The target is the sulfur relay protein TusB/DsrH from Paraglaciecola, and its site spans helices, strands and loops, mixing acidic side chains with hydrophobic patches. The binder is a 123-residue nanobody. Nothing here is measured in a laboratory: all structures and outcomes are computational predictions.

Target sequence: MILHKISTSPFTHLALQHCLQRIDEIDALLLTQDAVYAVMHQTLNSKLAELDSVFVLKEDAEARGVHVKSNHIQLISYAEFVDLSLEYEKVMSW

Starting nanobody: EVQLVESGGGVVQPGGSLRLSCAASGFAIGGAIMYWYRQAAGIERELIASIYRSGVTLYVDSVKGRFTISRDNSENTMYLQMNSLRAEDTGLYYCTAKILNRSPERRRSTTYWGQGTLVTVSS

Predicted structure:
């Protein structure tokens, strides 16, 4: 089980798109920094809804004025991210 | 034969407390990701609390500080302690288990649901 961390905007970079092509069903996705804008991306947001575990770093969403409206995406604090990383074998940055 | 049985629902006044239980059989709850959902009439089911295999707990903002998810692996039972209950907490509460298949050929999860226990908060 891998926690995939994305930090770049899907509007300017392909990291999230490449991650979604390789992510395993049992893996989790964490959107940090500019990657939080993915919840506003028309096509990628629907792909996020198909994943079992999608997280958004609360501090990064708040700093950018991004509001998460989906029931399938959980806002987490940085402290919660650190704790949650113990659930996974590896954190992979894209 | 995975089974999840919720209990402990009932009628309570605002400000009151309830403790829900989810007794699991057919798997060890320490090896699964466990959730509580609730569903009010006319609304989609809402994830409200989760407890991960590592023991990490997550809550939605509307219940933070009032609700506590916990588990007892020796009793194979998950709990939800609900304090300071409000009318908007009224609904059908479900426990769920996400069981991870770690087989090299088929890395999949399977989600199992209980039947729900009703919580009514009325003045």
């Amino acid at each position: 089980m891998i926690l995939h961390k994305i930090s770049t905007s899907p509007f300017t970079h392909l990291a999230l798109q490449h991650c979604l092509q390789r992510i395993d069903e049992i893996d989790a996705l964490l959107l940090t920094q500019d990657a939080v804008y993915a919840v506003m991306h028309q096509t990628l947001n629907s792909k996020l809804a198909e994943l079992d575990s999608v997280f958004v770093l609360k501090e990064d969403a708040e700093a950018r004025g991004v509001h998460v409206k989906s029931n399938h995406i959980q806002l987490i604090s940085y402290a919660e991210f650190v704790d949650l990383s113990l659930e996974y074998e590896k954190v992979m940055s894209w | 034969e995975v089974q999840l049985v919720e209990s402990g629902g009932g009628v309570v006044q605002p400000g009151g407390s309830l403790r829900l239980s989810c007794a699991a059989s057919g798997f060890a709850i320490g090896g699964a990701i466990m959730y509580w959902y609730r569903q009010a009439a006319g609304i989609e089911r809402e994830l409200i609390a989760s407890i991960y295999r590592s023991g990490v707990t997550l809550y939605v903002d509307s219940v933070k500080g009032r609700f506590t998810i916990s588990r007892d692996n020796s009793e194979n039972t998950m709990y939800l302690q609900m304090n300071s209950l409000r009318a908007e907490d009224t609904g059908l509460y479900y426990c769920t288990a996400k069981i991870l298949n770690r087989s090299p050929e088929r890395r999949r999860s399977t989600t199992y649901w209980g039947q729900g226990t009703l919580v009514t908060v009325s003045s």

Initially, the binder's CDR2 loop lies against target Ile76, Glu80, Asp83, Leu84 and Glu87, while CDR3 reaches target Met1, Ile26, Asp52 and Ser53. Every substitution is in the binder, and each variant is built from the incumbent, the best design so far.

The first variant pairs L58Y in CDR2 with S109L in CDR3. Leu58 rests against target Ile76 and Glu80, and Ser109 hydrogen-bonds to target Asp52. We would expect binding to be far weaker than the incumbent's. No reliable pose emerges, so contacts cannot explain the loss.

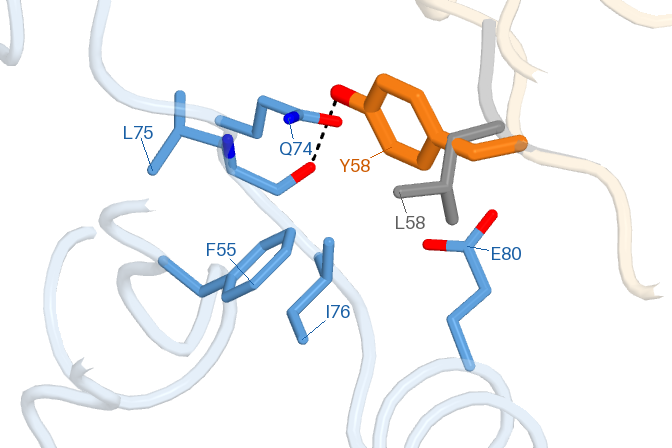
L58Y beside target Phe55, Ile76 and Glu80, with the old side chain gray, the new one orange and target residues blue. Each close-up shows one of several predicted models, with close polar atoms joined by dashes; the text counts only contacts that most of the models share.

Y52F replaces a CDR2 tyrosine lying against target Leu84 and Glu87, and R102P a CDR3 arginine grazing target Met1. Neither variant nor incumbent is predicted to be the better binder. Phe52 adds target Phe55 and binder Ser50 bonds to target Gln74, while Pro102 has no stable partner. Gains and losses may cancel, and the incumbent stays.

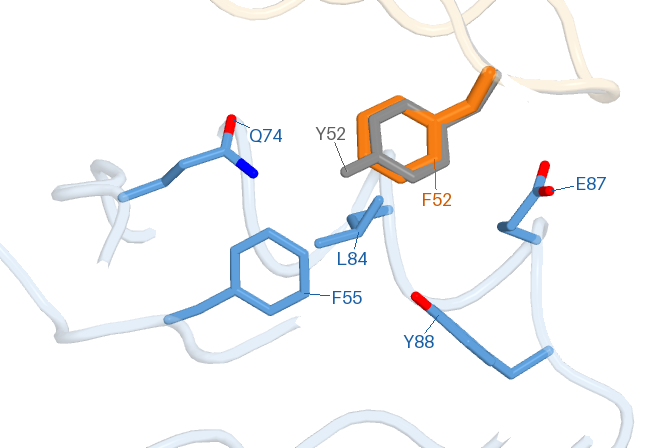
Y52F among target Phe55, Leu84 and Glu87.

R106Y changes a CDR3 residue with no persistent target contact. It is likely a wash and is not kept. The tyrosine finds no partner either, presumably because the position lies outside the interface.

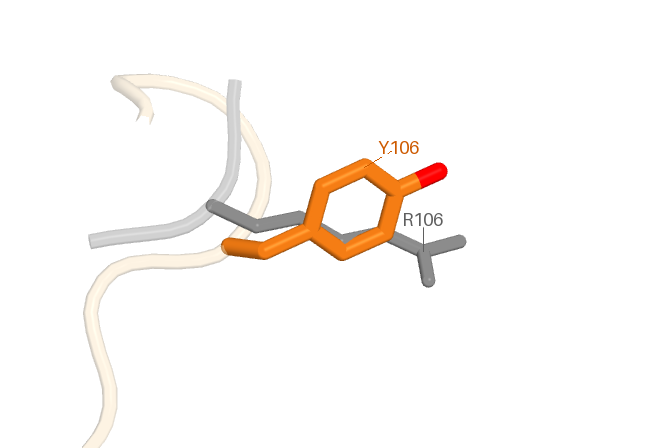
R106Y, with no target residue near enough to draw.

S50H alters a CDR2 serine brushing target Gln74, and S109Y the serine bonded to target Asp52. Versus the incumbent, the variant is predicted to bind worse. His50 hydrogen-bonds to Gln74 and Tyr109 meets target Ile26, but the Asp52 bond disappears, along with some CDR2 contacts to target Glu87 and Ile76. The added bulk may displace neighbouring residues.

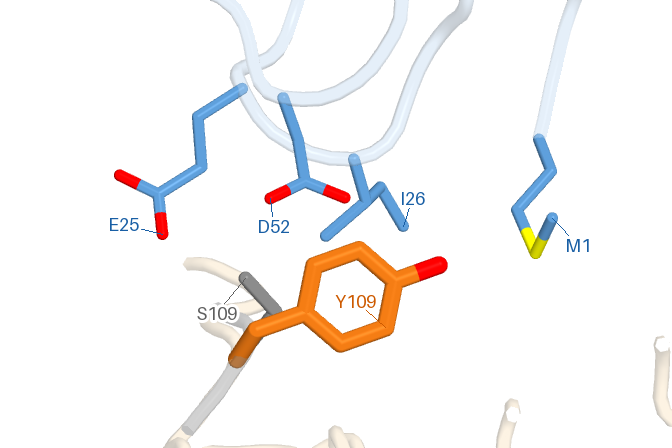
S109Y near target Glu25, Ile26 and Asp52.

Y52F returns with K98R, which replaces a CDR3 lysine touching target Asp52 and hydrogen-bonding to target Ser53. Predicted binding is enhanced, and this variant becomes the incumbent. Phe52 again reaches target Phe55, while Arg98 keeps the Ser53 bond and adds a salt bridge to Asp52 and a bond to its backbone. Arginine's branched tip plausibly serves several partners at once, although neither substitution is tested alone.

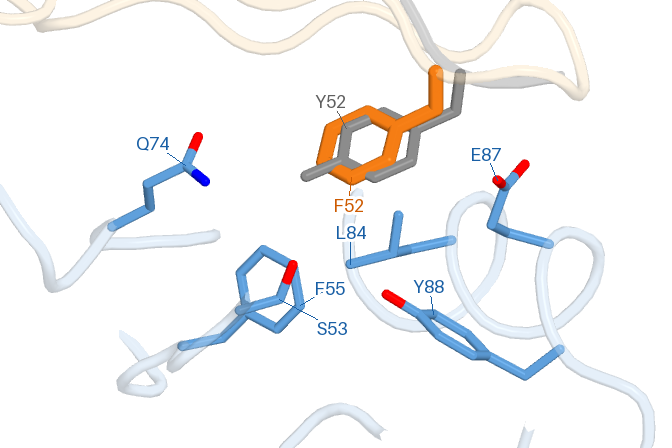
Y52F with target Phe55, Gln74, Leu84 and Glu87.

S54F replaces a CDR2 serine that bonds to target Glu87 through both hydroxyl and backbone. We would expect stronger binding than the incumbent's, and the substitution is carried forward. Phe54 gives up the hydroxyl bond but still lies against Glu87, which gains backbone hydrogen bonds from binder Gly55 and Val56. The loop appears to settle more closely around the glutamate.

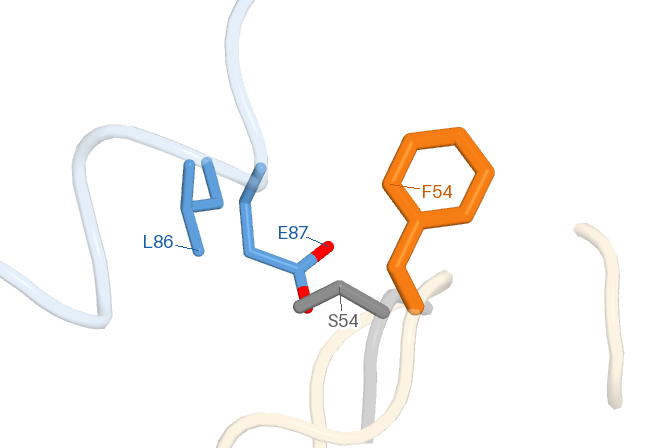
S54F beside target Leu86 and Glu87.

G55K changes that glycine bonded to target Glu87, and N101P a CDR3 asparagine skimming target Ile26. The incumbent is the better predicted binder of the two. Lys55 keeps the backbone bond and Pro101 rests on Ile26, but binder Leu100 and Arg102 lose their hold there. Proline's rigidity may distort CDR3, though losing glycine's flexibility could also matter.

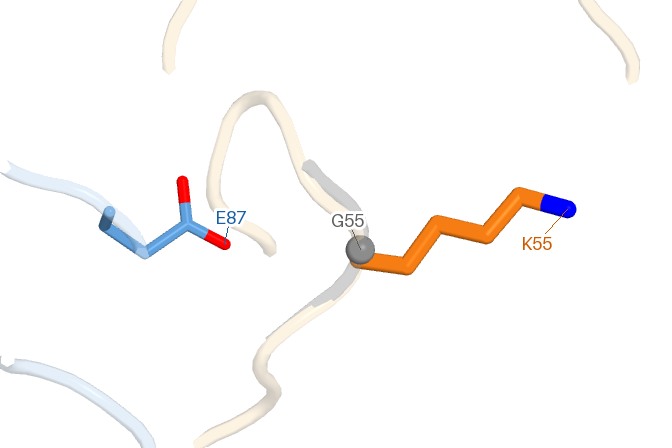
G55K next to target Glu87.

F52D replaces the ring against target Phe55, Leu84 and Glu87, and R53F a CDR2 arginine whose backbone bonds to Glu87. The pair is likely a major setback. The binder cannot be placed with confidence, but burying a carboxylate in a hydrophobic patch beside a glutamate would plausibly be costly.

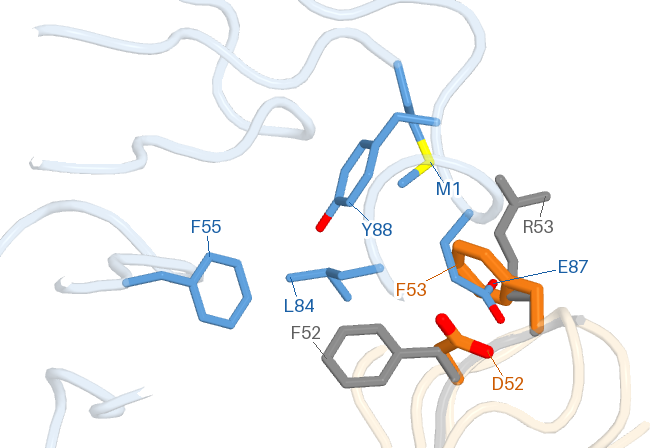
F52D and R53F laid onto the earlier design's pose, near target Met1, Phe55, Leu84 and Glu87.

F54T removes the ring on target Glu87, and R98K the arginine bridging to target Asp52. Against the incumbent, the variant binds worse in the prediction. Thr54 hydrogen-bonds to Glu87, but the backbone bonds from binder Gly55 and Val56 vanish, and Lys98 lacks the salt bridge. Both changes undo earlier contacts, so either could be responsible.

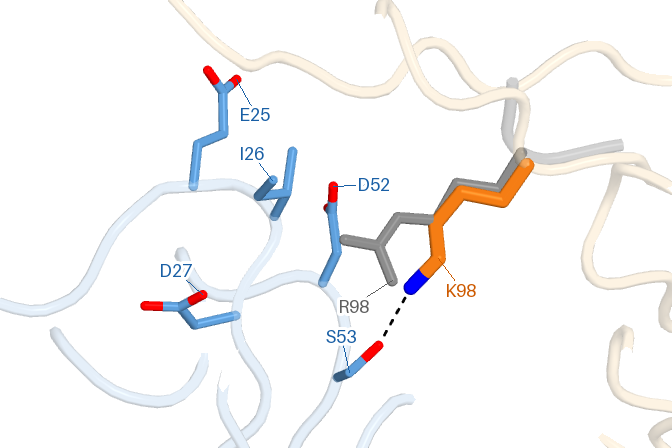
R98K near target Glu25, Asp52 and Ser53.

L58N replaces the leucine on target Phe55, Ile76 and Glu80, while R102N replaces an arginine now touching target Ile26 and pairing with target Glu89. Modelled binding is greatly diminished. Asn58 only grazes the surface, Asn102 holds nothing steadily, and binder Phe52 loses target Phe55. A small polar amide probably covers this hydrophobic patch poorly, though its effect is not isolated.

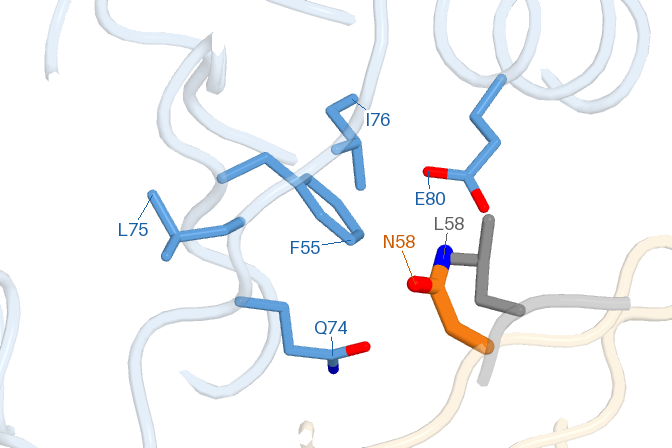
L58N facing target Phe55, Ile76 and Glu80.

L100F enlarges a CDR3 leucine lying on target Met1 and Ile26. We would expect binding on par with the incumbent's, so the leucine stays. The ring touches the same residues, suggesting that either hydrophobic side chain suffices.

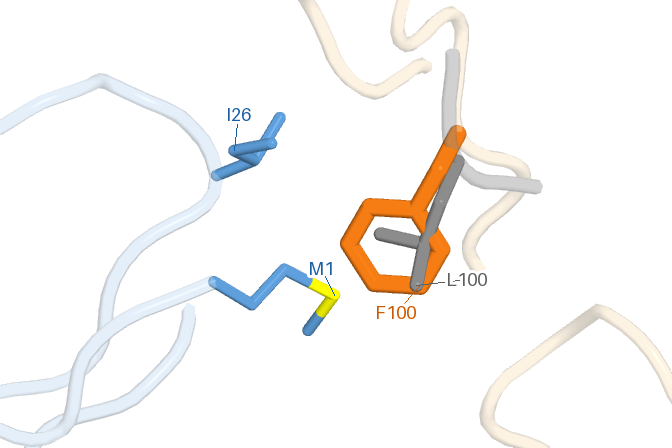
L100F beside target Met1 and Ile26.

R53H changes an arginine backbone-bonded to target Glu87, and R98N the one engaging target Glu25, Asp52 and Ser53. Between variant and incumbent, the better predicted binder is the incumbent. His53 keeps its bond and adds target Met1, whereas Asn98 scarcely reaches Asp52. Lost length and charge at binder position 98 seem the likelier cause.

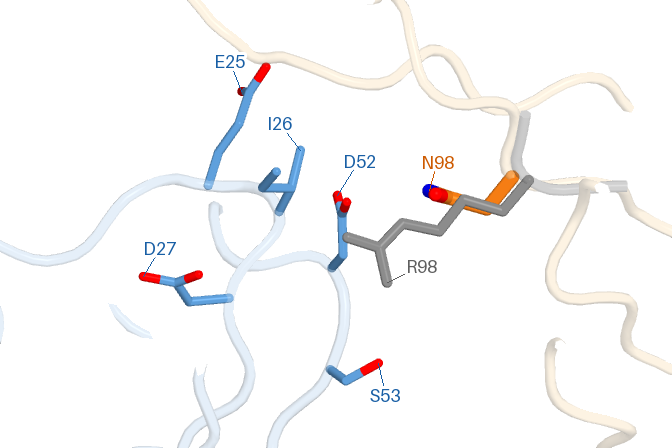
R98N with target Glu25, Asp52 and Ser53.

F52I and F54N replace both CDR2 phenylalanines, the first on target Phe55, Leu84 and Glu87, the second on Glu87. This is likely a severe setback. With no dependable pose to inspect, it is only an inference that the rings help seat the loop.

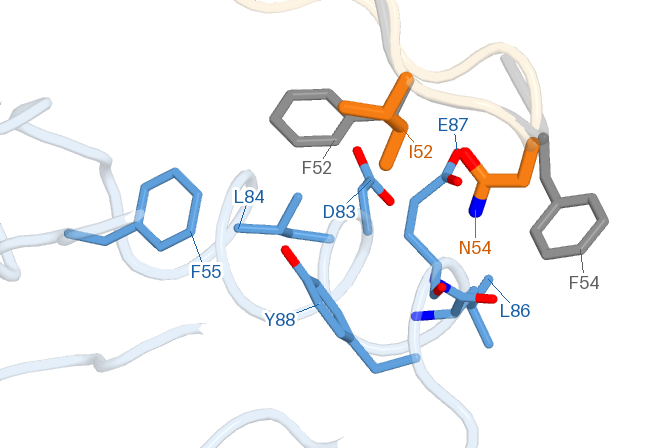
F52I and F54N laid onto the earlier design's pose, near target Phe55, Leu84 and Glu87.

R108W alters a CDR3 arginine at the fringe of target Glu25 and Ile26. The variant is predicted to bind about as well as the incumbent and is not adopted. Tryptophan remains just as peripheral. Binder Arg106 gains a salt bridge to target Glu25, perhaps offsetting contacts lost by binder Arg102.

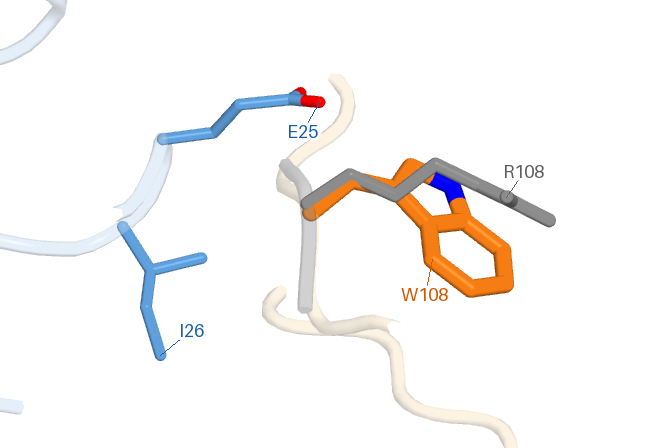
R108W near target Glu25 and Ile26.

F54S restores serine in place of the ring on target Glu87, and R107K replaces a CDR3 arginine touching target Ile26 and bridging to target Asp24. Computed binding is diminished. Lys107 retains only Ile26. Ser54 regains its hydroxyl bond, but binder Gly55 and Val56 again release Glu87, supporting the idea that the ring organizes this loop.

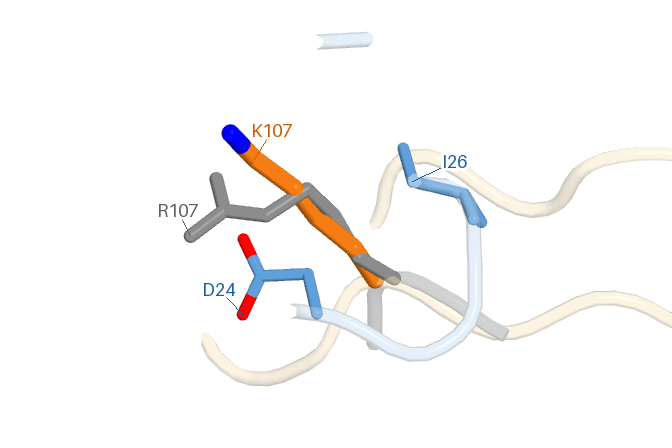
R107K beside target Asp24 and Ile26.

L100F, at the leucine on target Met1 and Ile26, is now combined with R102L, at the arginine contacting target Ile26 and Glu89. We would expect stronger binding than the incumbent's, and both substitutions are kept. Phe100 preserves its position's contacts, while Leu102 gives up the salt bridge and lies against Met1. Since L100F alone is neutral, the gain points to Leu102, perhaps forming a hydrophobic cover with the ring.

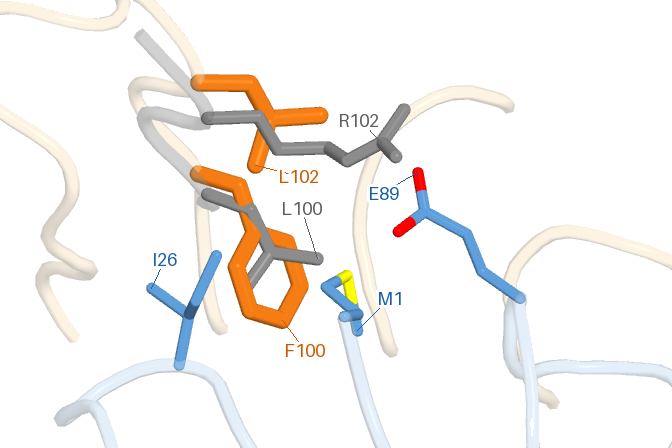
L100F and R102L with target Met1, Ile26 and Glu89.

S50R and S109D replace hydrogen-bonding serines, the former at target Gln74, the latter at target Glu25 and Asp52. Of the two designs, the incumbent is by far the better predicted binder. Arg50 reaches target Ser53, Phe55 and Gln74, but binder Leu47 loses Gln74 and binder Phe52 loses Phe55. Asp109 makes no lasting contact. Crowding by arginine and repulsion between acids may both contribute.

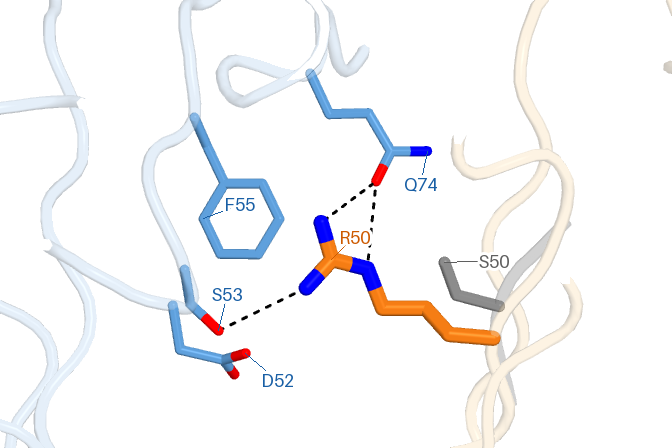
S50R among target Ser53, Phe55 and Gln74.

V56Y enlarges a CDR2 valine on target Asp83, Leu84 and Glu87, and F100Y adds a hydroxyl to the ring on target Met1 and Ile26. Together they are likely a large setback. Both tyrosines keep those partners, while binder Arg98 trades its bonds to target Glu25 and Ser53 for one to the backbone of target Asp52. These shifts hardly explain so large a loss.

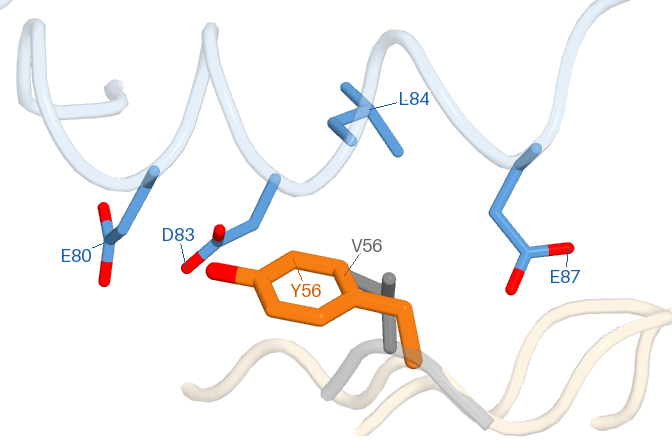
V56Y beside target Asp83, Leu84 and Glu87.

The best design overall carries Y52F, S54F, K98R, L100F and R102L. Its interface is confidently modelled, and it is predicted to bind far better than the starting nanobody.

Final sequence: EVQLVESGGGVVQPGGSLRLSCAASGFAIGGAIMYWYRQAAGIERELIASIFRFGVTLYVDSVKGRFTISRDNSENTMYLQMNSLRAEDTGLYYCTARIFNLSPERRRSTTYWGQGTLVTVSS

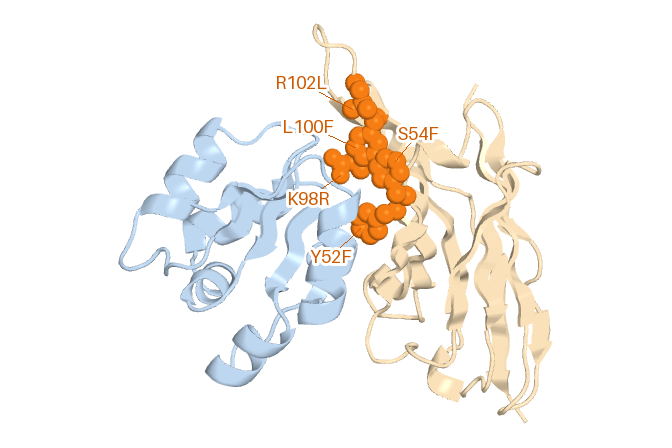
The final complex, with the target pale blue, the binder pale orange and side chains that differ from the start as orange spheres.

Against this target, the predictions favor a CDR2 that combines hydrophobic packing with backbone hydrogen bonds. Binder Phe52 and Leu58 cover target Phe55, Ile76 and Leu84, and with phenylalanine at position 54, the backbone of binder residues 53 to 56 gathers around target Glu87. In CDR3, they favor a long, positive Arg98 facing target Asp52 and Ser53, and hydrophobic residues at 100 and 102 over target Met1 and Ile26.

They also favor retaining small serines at binder positions 50 and 109. The changes to avoid, all inferred from paired substitutions, are bulk or charge at those serines, aspartate or isoleucine at 52, small polar residues at 54, 58 or 98, tyrosine at 56, 58 or 100, and lysine at 55 with proline at 101.